Sequence changes in a minibinder against a fibroblast growth factor

The starting design is an 80-residue minibinder made of two helices joined by a loop, and its target is a fibroblast growth factor from an amniote.

Target sequence: MRHRLWLGLAWLLLARAPGAAGNPNTPRRPRSYPHLEGDVRWRRLFSSTHFFLRVDPSGQVQGTRWRHGQDSVIEIRSVLVGTVVIKAVYSGFYVAMNRWGRLYGSRVYTVDCRFQERIEENGYNTYASLRWRHRGRPMFLALDGRGSPRRGSRTRRHHLSTHFLSVLLS

Starting design: SERQHLEIMLNRVEQEQRSDRRDFRYVMRLFRRLLRKHAGSREARRYFLRAMRLVTRGFRANMRELEQKRQWLIRQIRAA

Computed backbone of the complex, before any changes:
Amino acid sequence: MRHRLWLGLAWLLLARAPGAAGNPNTPRRPRSYPHLEGDVRWRRLFSSTHFFLRVDPSGQVQGTRWRHGQDSVIEIRSVLVGTVVIKAVYSGFYVAMNRWGRLYGSRVYTVDCRFQERIEENGYNTYASLRWRHRGRPMFLALDGRGSPRRGSRTRRHHLSTHFLSVLLS
Amino acid sequence: SERQHLEIMLNRVEQEQRSDRRDFRYVMRLFRRLLRKHAGSREARRYFLRAMRLVTRGFRANMRELEQKRQWLIRQIRAA
Repeated sequence: MRHRLWLGLAWLLLARAPGAAGNPNTPRRPRSYPHLEGDVRWRRLFSSTHFFLRVDPSGQVQGTRWRHGQDSVIEIRSVLVGTVVIKAVYSGFYVAMNRWGRLYGSRVYTVDCRFQERIEENGYNTYASLRWRHRGRPMFLALDGRGSPRRGSRTRRHHLSTHFLSVLLS
Repeated sequence: SERQHLEIMLNRVEQEQRSDRRDFRYVMRLFRRLLRKHAGSREARRYFLRAMRLVTRGFRANMRELEQKRQWLIRQIRAA
């Protein structure tokens, strides 16, 4: 869940207030509007294939069964509604996917780092590349049954390898 | 160093807590002003009171997340 959603809700409720029609200058000056960006959560992402997502010190995206590893603590930041950026907290690498569906760690924030986050019907989250598709189909962040990153071109929304639980830090 | 990196992250979390508290106080002041201006309307008062309740719940959830993050960082700094 995103930080600062409460603030966006506050502005929405203020804009839709009863009697707001009697105040035609209701849009507030930009310096009065709070930022809607900056929703930041620190979590571990646990795949339905039973691996925690990690980015190792060399920047490789992998899975691990070790629930207490520092490399699996990730920051999920909302940059737009439904759009997140995923960053390994200790190493500083962004999780990224290139146009061929290869997952990698990036030191630099780019369009490759943007994912569409959805909550699926089973309660798990999926993360599709915002920029890149394969033959018109979305490409997903995925860890296979061995804990290795799966190429995005081989992913589907309903595959267990693309489903993650957002786990609180312990 | 790892400790220095953790301390930078802790400072950023604490700055975000302060900023969020400031924004919350500002927004609640606006709701209270509107509640006062529409004191003669039962429907408007009900709307603003409900709005304040919803925003407060969201703010508190946000602050719990930040406090969890803050405490986790403090533990990591002590272990470093």

Both binder helices lie against the target's N-terminal helix. Binder D20, F24, V55, F59 and N62 surround target W6, while binder Y26, V27, L30, F31, Y47 and A51 cover target A10, W11, L13 and L14. The binder's two ends reach the target's main body, around W42, V89 and Y90. Two salt bridges join binder D23 to target R4 and binder E65 to target R43.

All structures and binding effects described here are computed, and none is measured. Each candidate is built from and compared with the parent sequence, meaning the best design up to that point. Changes always refer to binder residues.

1. With E16->V and D20->E, both in helix 1, predicted binding is reduced. In the parent sequence E16 has no stable partner and D20 rests against target W6. The candidate cannot be placed reliably, so its contacts are unknown. The longer glutamate may fit poorly beside W6, or the β-branched valine may unsettle the helix. Neither change is kept.

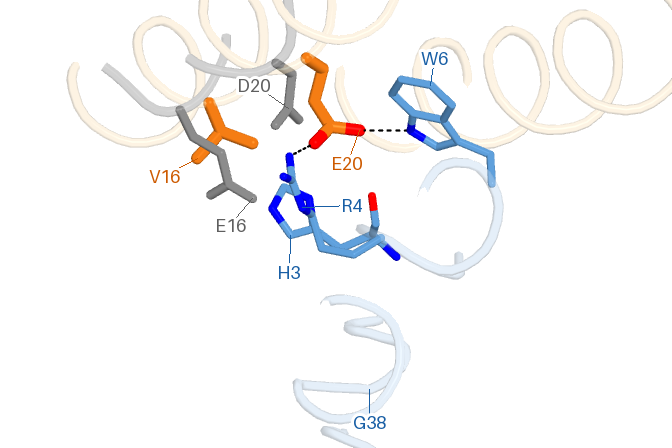
The changes D20->E and E16->V are shown with target H3, R4, W6 and G38, with old side chains in gray, new ones in orange and target residues in blue. These views use one predicted model apiece and draw its polar contacts as dashes; the description keeps to bonds found in a majority of the models.

2. H5->Q in helix 1 and F59->H in helix 2 leave predicted binding about unchanged. H5 grazes target V89 and Y90, and glutamine grazes only Y90. Histidine takes over the phenylalanine's contact with target W6, suggesting that a more polar ring can serve here. New hydrogen bonds, from binder S19 to target R4 and binder D20 to target W6, bring no net gain, and the parent sequence stays.

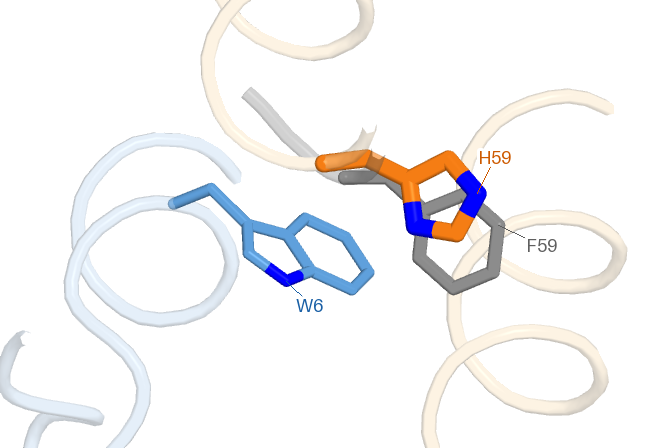
F59->H is shown beside target W6.

3. D20->L, in helix 1, is computed to be unfavorable and is dropped. The aspartate lies against target W6, whereas the leucine version has no dependable placement. A hydrophobic side chain might seem a natural partner for tryptophan, but target R4 is also nearby, and a short acidic group may suit this partly polar spot better.

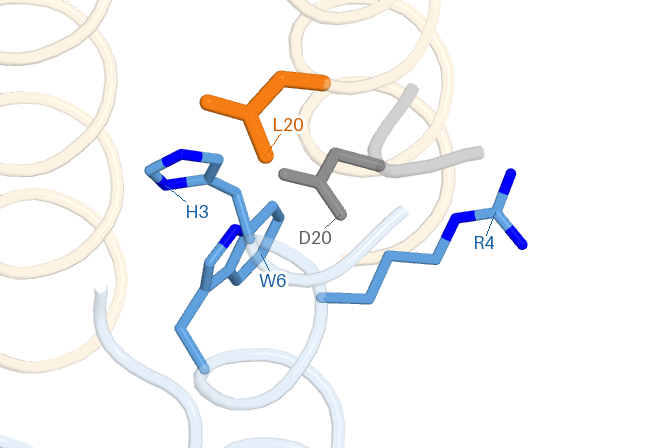
D20->L is shown with target H3, R4 and W6.

4. After H38->N, in the connecting loop, predicted binding is essentially unchanged. Both side chains only brush target P18, so the exchange probably has little to disturb. Binder M9 loses its contact with target V89 at no evident cost. The parent sequence keeps H38.

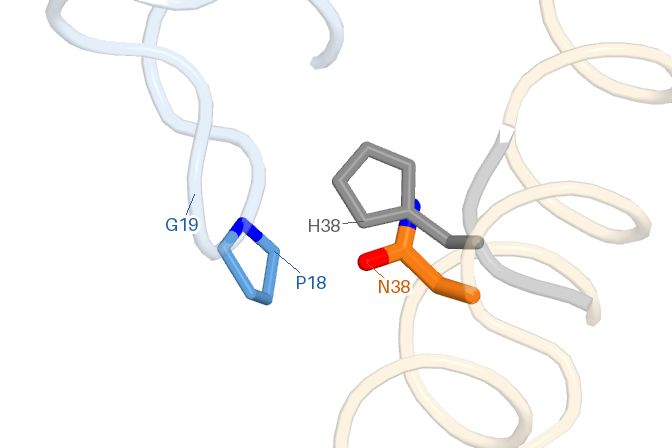
H38->N is shown near target P18 and G19.

5. I8->V in helix 1 with N62->A in helix 2 is predicted to boost binding. The binder shifts on the target. I8 has no lasting contact, but V8 sits against target G123 and Y124, and position 62 moves from target W6 to H3. Binder E7 now meets target L165 and V167, and binder L10 meets target L168. In exchange, binder L6 and M9 leave target Y90 and V89, and the salt bridge from binder E65 to target R43 breaks. The gain probably comes from this new seat for helix 1, though neither change can be credited alone. This candidate becomes the parent sequence.

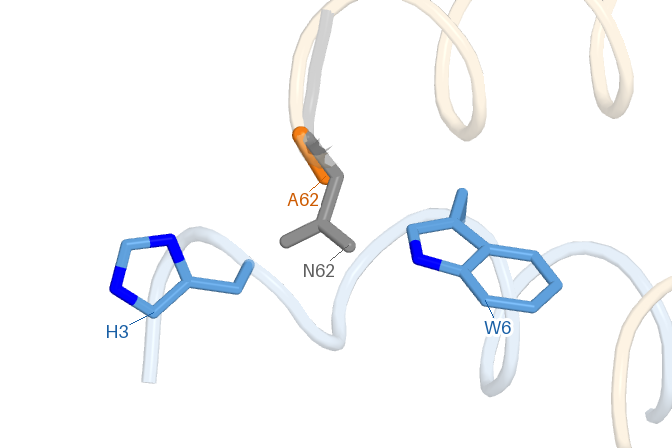
N62->A is shown with target H3 and W6, with the old binder overlaid on the new pose.

6. R25->D in helix 1 and A51->E in helix 2 give a candidate expected to be a much weaker binder. In the parent sequence R25 touches target L36 and hydrogen-bonds to the backbone of target E37, while A51 fits against target L13. No reliable complex emerges for the candidate. Aspartate would bring like charge near E37, and glutamate would push a charge into a hydrophobic patch. Either could be responsible, and both are discarded.

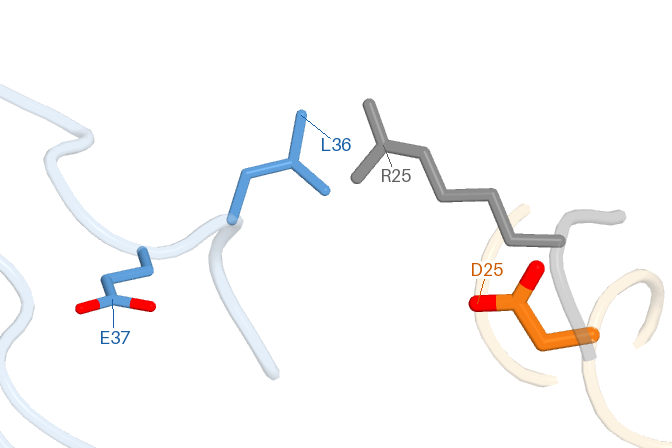
R25->D is shown with target L36 and E37.

7. With V8->I and E16->M, both in helix 1, the modelled interaction holds about level. Isoleucine keeps the contacts with target G123 and Y124 and adds L165. Methionine leans on target H3, which glutamate only skims. Meanwhile, binder R18 loses a salt bridge to target D39, and binder D20 loses contact with target R4. Position 8 appears to accept either branched side chain in this pose. The parent sequence is retained.

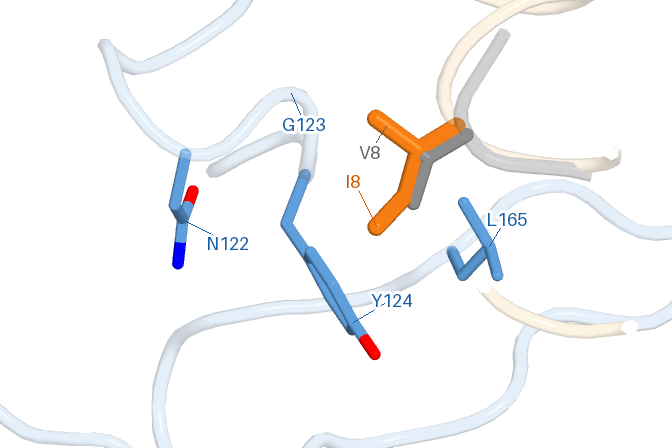
V8->I is shown with target N122, G123, Y124 and L165.

8. Q4->S and R22->E, both in helix 1, are predicted to diminish binding. Q4 lightly touches target F46, H50, Y124 and L165, and R22 lies on target V81. Neither shorter replacement finds a partner. The binder shifts and regains the salt bridge from its E65 to target R43, but its E7 leaves target L165 and V167, and its V8 leaves target G123. The longer side chains may help hold helix 1 in place, and they stay.

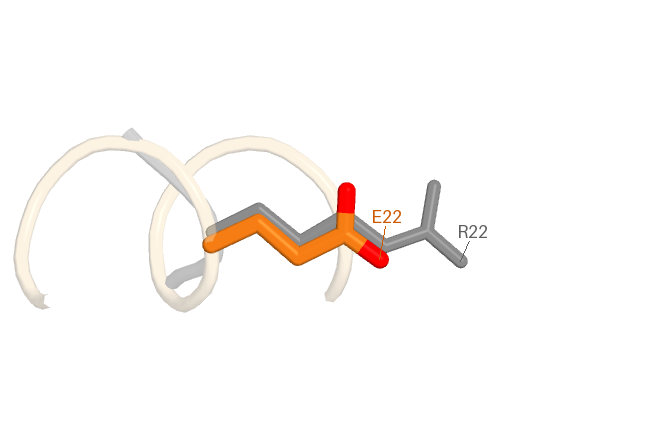
R22->E is shown with the old binder overlaid on the new pose and no target residue near enough to draw.

9. When R12->K and R18->K are made in helix 1, the modelled interaction gets weaker. R12 contacts target I119 and hydrogen-bonds to the backbone of target E121. R18 forms a salt bridge with target D39, despite lying near the like-charged target R41. Neither lysine holds a contact, and the binder shifts, again losing contacts at its E7 and V8. Charge is preserved, so arginine's reach and broad hydrogen-bonding group may matter at one or both positions. Both arginines remain.

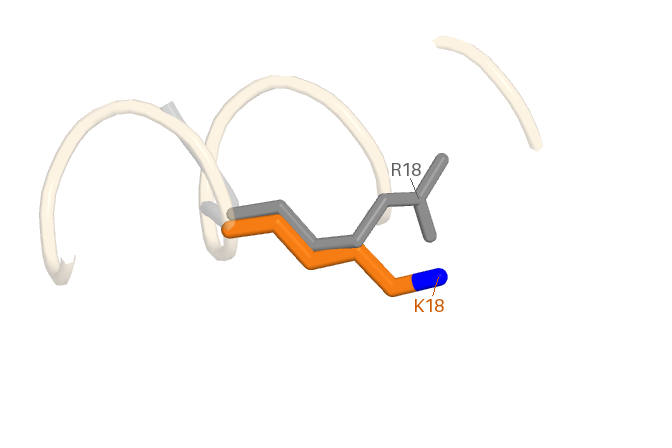
R18->K is shown with the old binder overlaid on the new pose and no target residue within drawing range.

10. E7->Q, in helix 1, is computed to be unfavorable. Glutamate lies across target L165 and V167, but the similarly sized glutamine makes no consistent contact. Binder R18, D20 and R22 also lose interactions with target D39, R4 and V81, respectively. The carboxylate seems to matter, although contacts with two hydrophobic residues do not explain why. E7 stays.

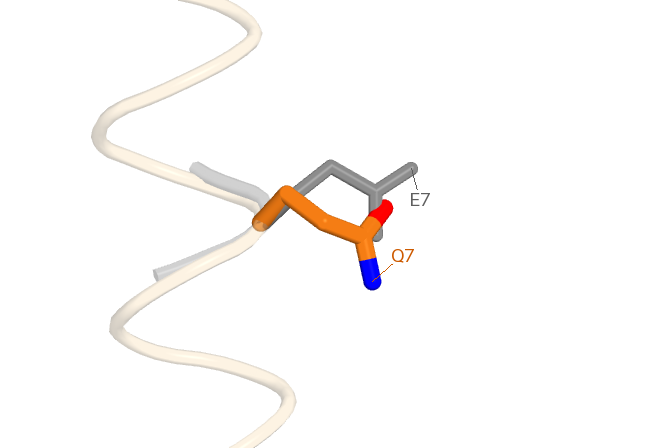
E7->Q is shown with the old binder overlaid on the new pose and no target residue close enough to include.

11. For E7->K in helix 1 with F59->Y in helix 2, predicted binding is reduced. Tyrosine keeps the contact with target W6, but lysine loses target L165 and V167. The binder shifts, pulling its V8 off target G123 and Y124 and its L10 off target L168. Given the glutamine result, position 7 is the likelier cause, though tyrosine is not tested alone. Neither change is carried forward.

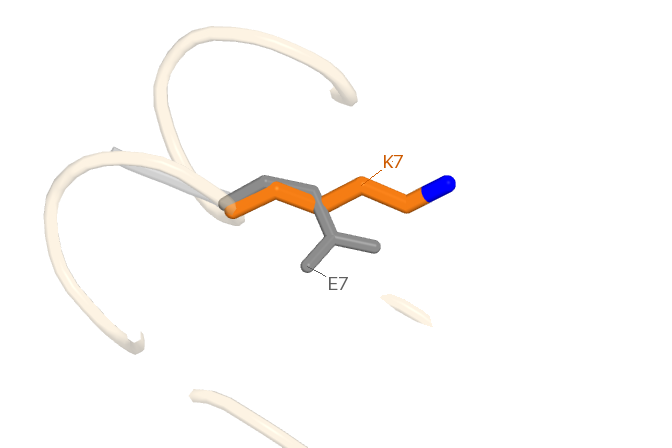
E7->K is shown with the old binder overlaid on the new pose and no target residue in range.

12. Q15->H, in helix 1, is computed to be favorable. Both residues rest on target I119, and no other contact changes, so the contacts alone do not explain the gain. The flat, more rigid ring may cover the isoleucine better than a flexible amide does. H15 joins the parent sequence.

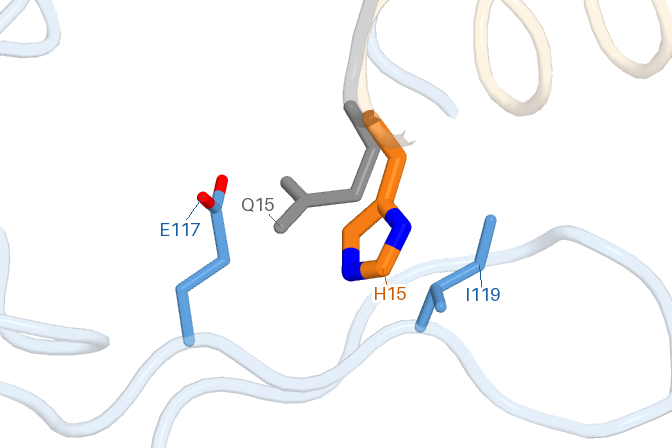
Q15->H is shown with target E117 and I119.

13. D23->N, in helix 1, leaves predicted binding about the same. Aspartate forms salt bridges with target R4 and R29, hydrogen-bonds to target Y33 and touches target L7. Asparagine keeps only packing against L7 and Y33. These salt bridges apparently add little, perhaps because water competes for the charged groups. The parent sequence keeps D23.

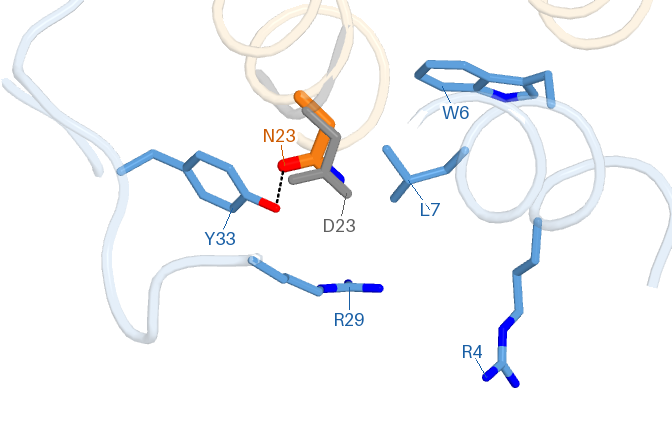
D23->N is shown with target R4, W6, L7, R29 and Y33.

14. With R3->W in helix 1 and F48->L in helix 2, the modelled interaction gets stronger. R3 places a positive charge near target R67, whereas tryptophan settles against target F46, R67 and V167. Leucine gives up most of the phenylalanine's contact with target A17. Binder Q4 gains target L165, binder A44 meets target P18, and binder H38 hydrogen-bonds to that proline's backbone, while binder F31 loses target A10. Replacing repulsion with aromatic packing is a plausible explanation, but the two changes are not separated. Both enter the parent sequence.

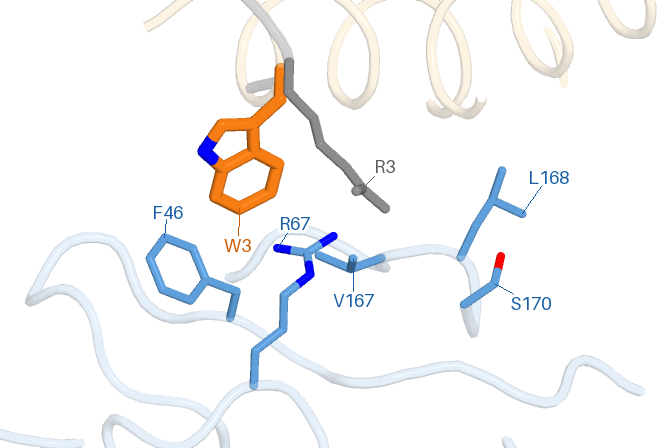
R3->W is shown with target F46, R67, V167, L168 and S170.

15. A51->V, in helix 2, is predicted to diminish binding sharply. Valine still touches target L13, but binder F31 and Y47 both lose their packing against that leucine. The two extra methyl groups probably act as a wedge in a tightly fitted site. A need for a small residue also fits the earlier result with glutamate here. A51 stays.

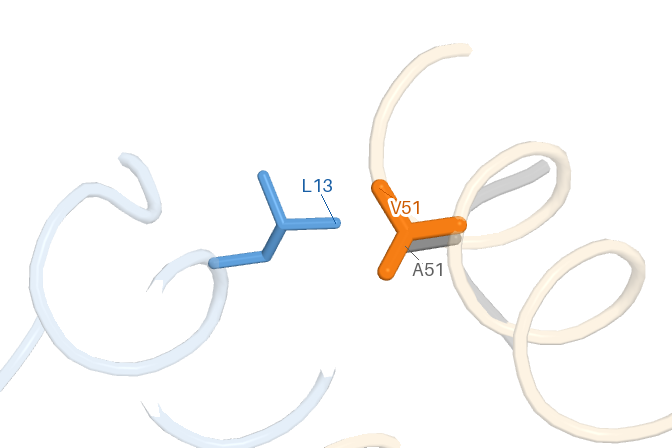
A51->V is shown beside target L13.

16. The candidate with E16->K in helix 1 and F59->D in helix 2 is expected to be a weaker binder. Lysine still touches target H3 but lacks the hydrogen bond that E16 now makes to it. Aspartate remains against target W6, with a small charged group in place of a broad ring. Either loss could contribute, and the pair is set aside.

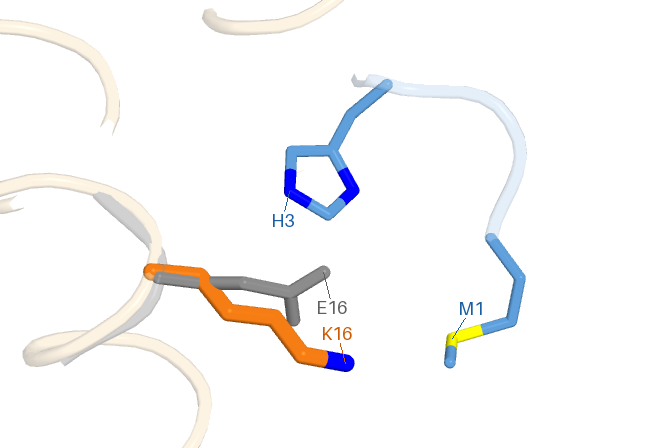
E16->K is shown with target M1 and H3.

17. V27->F and R29->L, both in helix 1, are computed to be unfavorable. V27 fits among target A10, W11 and L14, while phenylalanine keeps only the first two. Leucine loses the arginine's contact with target P34. Binder L54 gains target L13, but binder L30 loses target W11. The large ring may crowd its neighbors, though the lost P34 contact could also count. The parent sequence is kept.

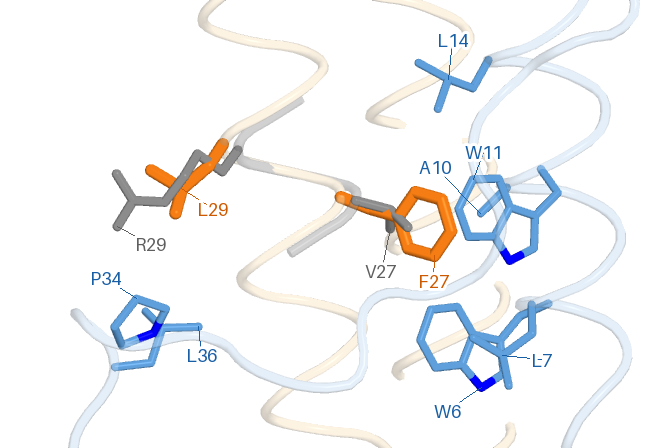
V27->F and R29->L are shown with target W6, L7, A10, W11, L14, P34 and L36.

18. With R12->M and F31->H, both in helix 1, the modelled interaction gets much weaker. In the parent sequence R12 hydrogen-bonds to the backbone of target E121, and F31 covers target L13 and L14. The candidate's placement is too uncertain to assign contacts. Methionine's side chain cannot donate that hydrogen bond, and histidine would put a polar ring against two leucines. Their separate effects are unknown, and neither is kept.

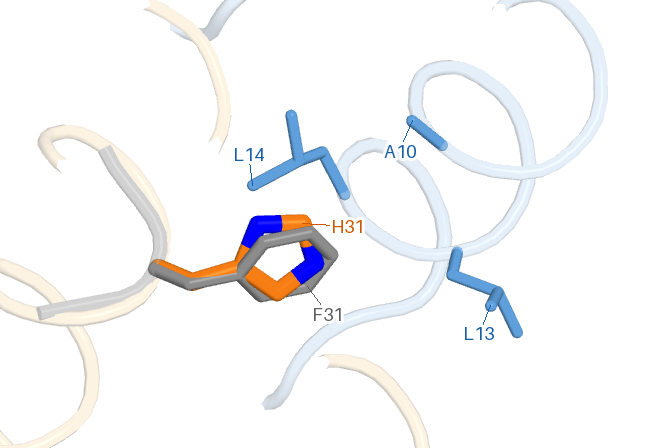
F31->H is shown with target A10, L13 and L14, with the candidate overlaid on the earlier design's pose.

The best design overall is candidate 14, which carries R3->W, I8->V, Q15->H, F48->L and N62->A. Its interface is modelled with confidence, and it is expected to be a much stronger binder than the starting design.

Final design: SEWQHLEVMLNRVEHEQRSDRRDFRYVMRLFRRLLRKHAGSREARRYLLRAMRLVTRGFRAAMRELEQKRQWLIRQIRAA

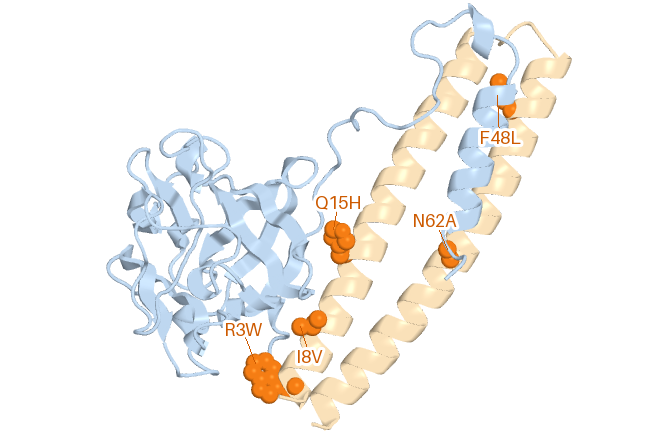
The whole final complex is shown with the target in pale blue, the binder in pale orange and the side chains that differ from the start as orange spheres.

The predictions favor a binder that engages two surfaces of this target. The first is the N-terminal helix, which takes closely fitted, mostly hydrophobic side chains. Binder F24, V55 and F59 meet target W6, with a short acidic D20 alongside. Binder V27, L30, F31 and Y47 cover the stretch from target A10 to L14. The clearest requirement is a small residue at binder position 51, facing target L13, where even valine appears too large.

The second surface is the target's strands, which meet the first part of binder helix 1. Here the predictions favor tryptophan at 3 against target F46, R67 and V167, glutamate at 7, valine or isoleucine at 8, and histidine at 15 against target I119. They also favor keeping binder Q4 and the arginines at 12, 18, 22 and 25, though that evidence comes from paired changes.

Binder positions 23 and 38 tolerate asparagine without a predicted gain. The predictions argue against added bulk at 51, a leucine at 20 and loss of the carboxylate at 7. More tentatively, they disfavor a large ring at 27, a polar ring at 31 and a negative charge at 59.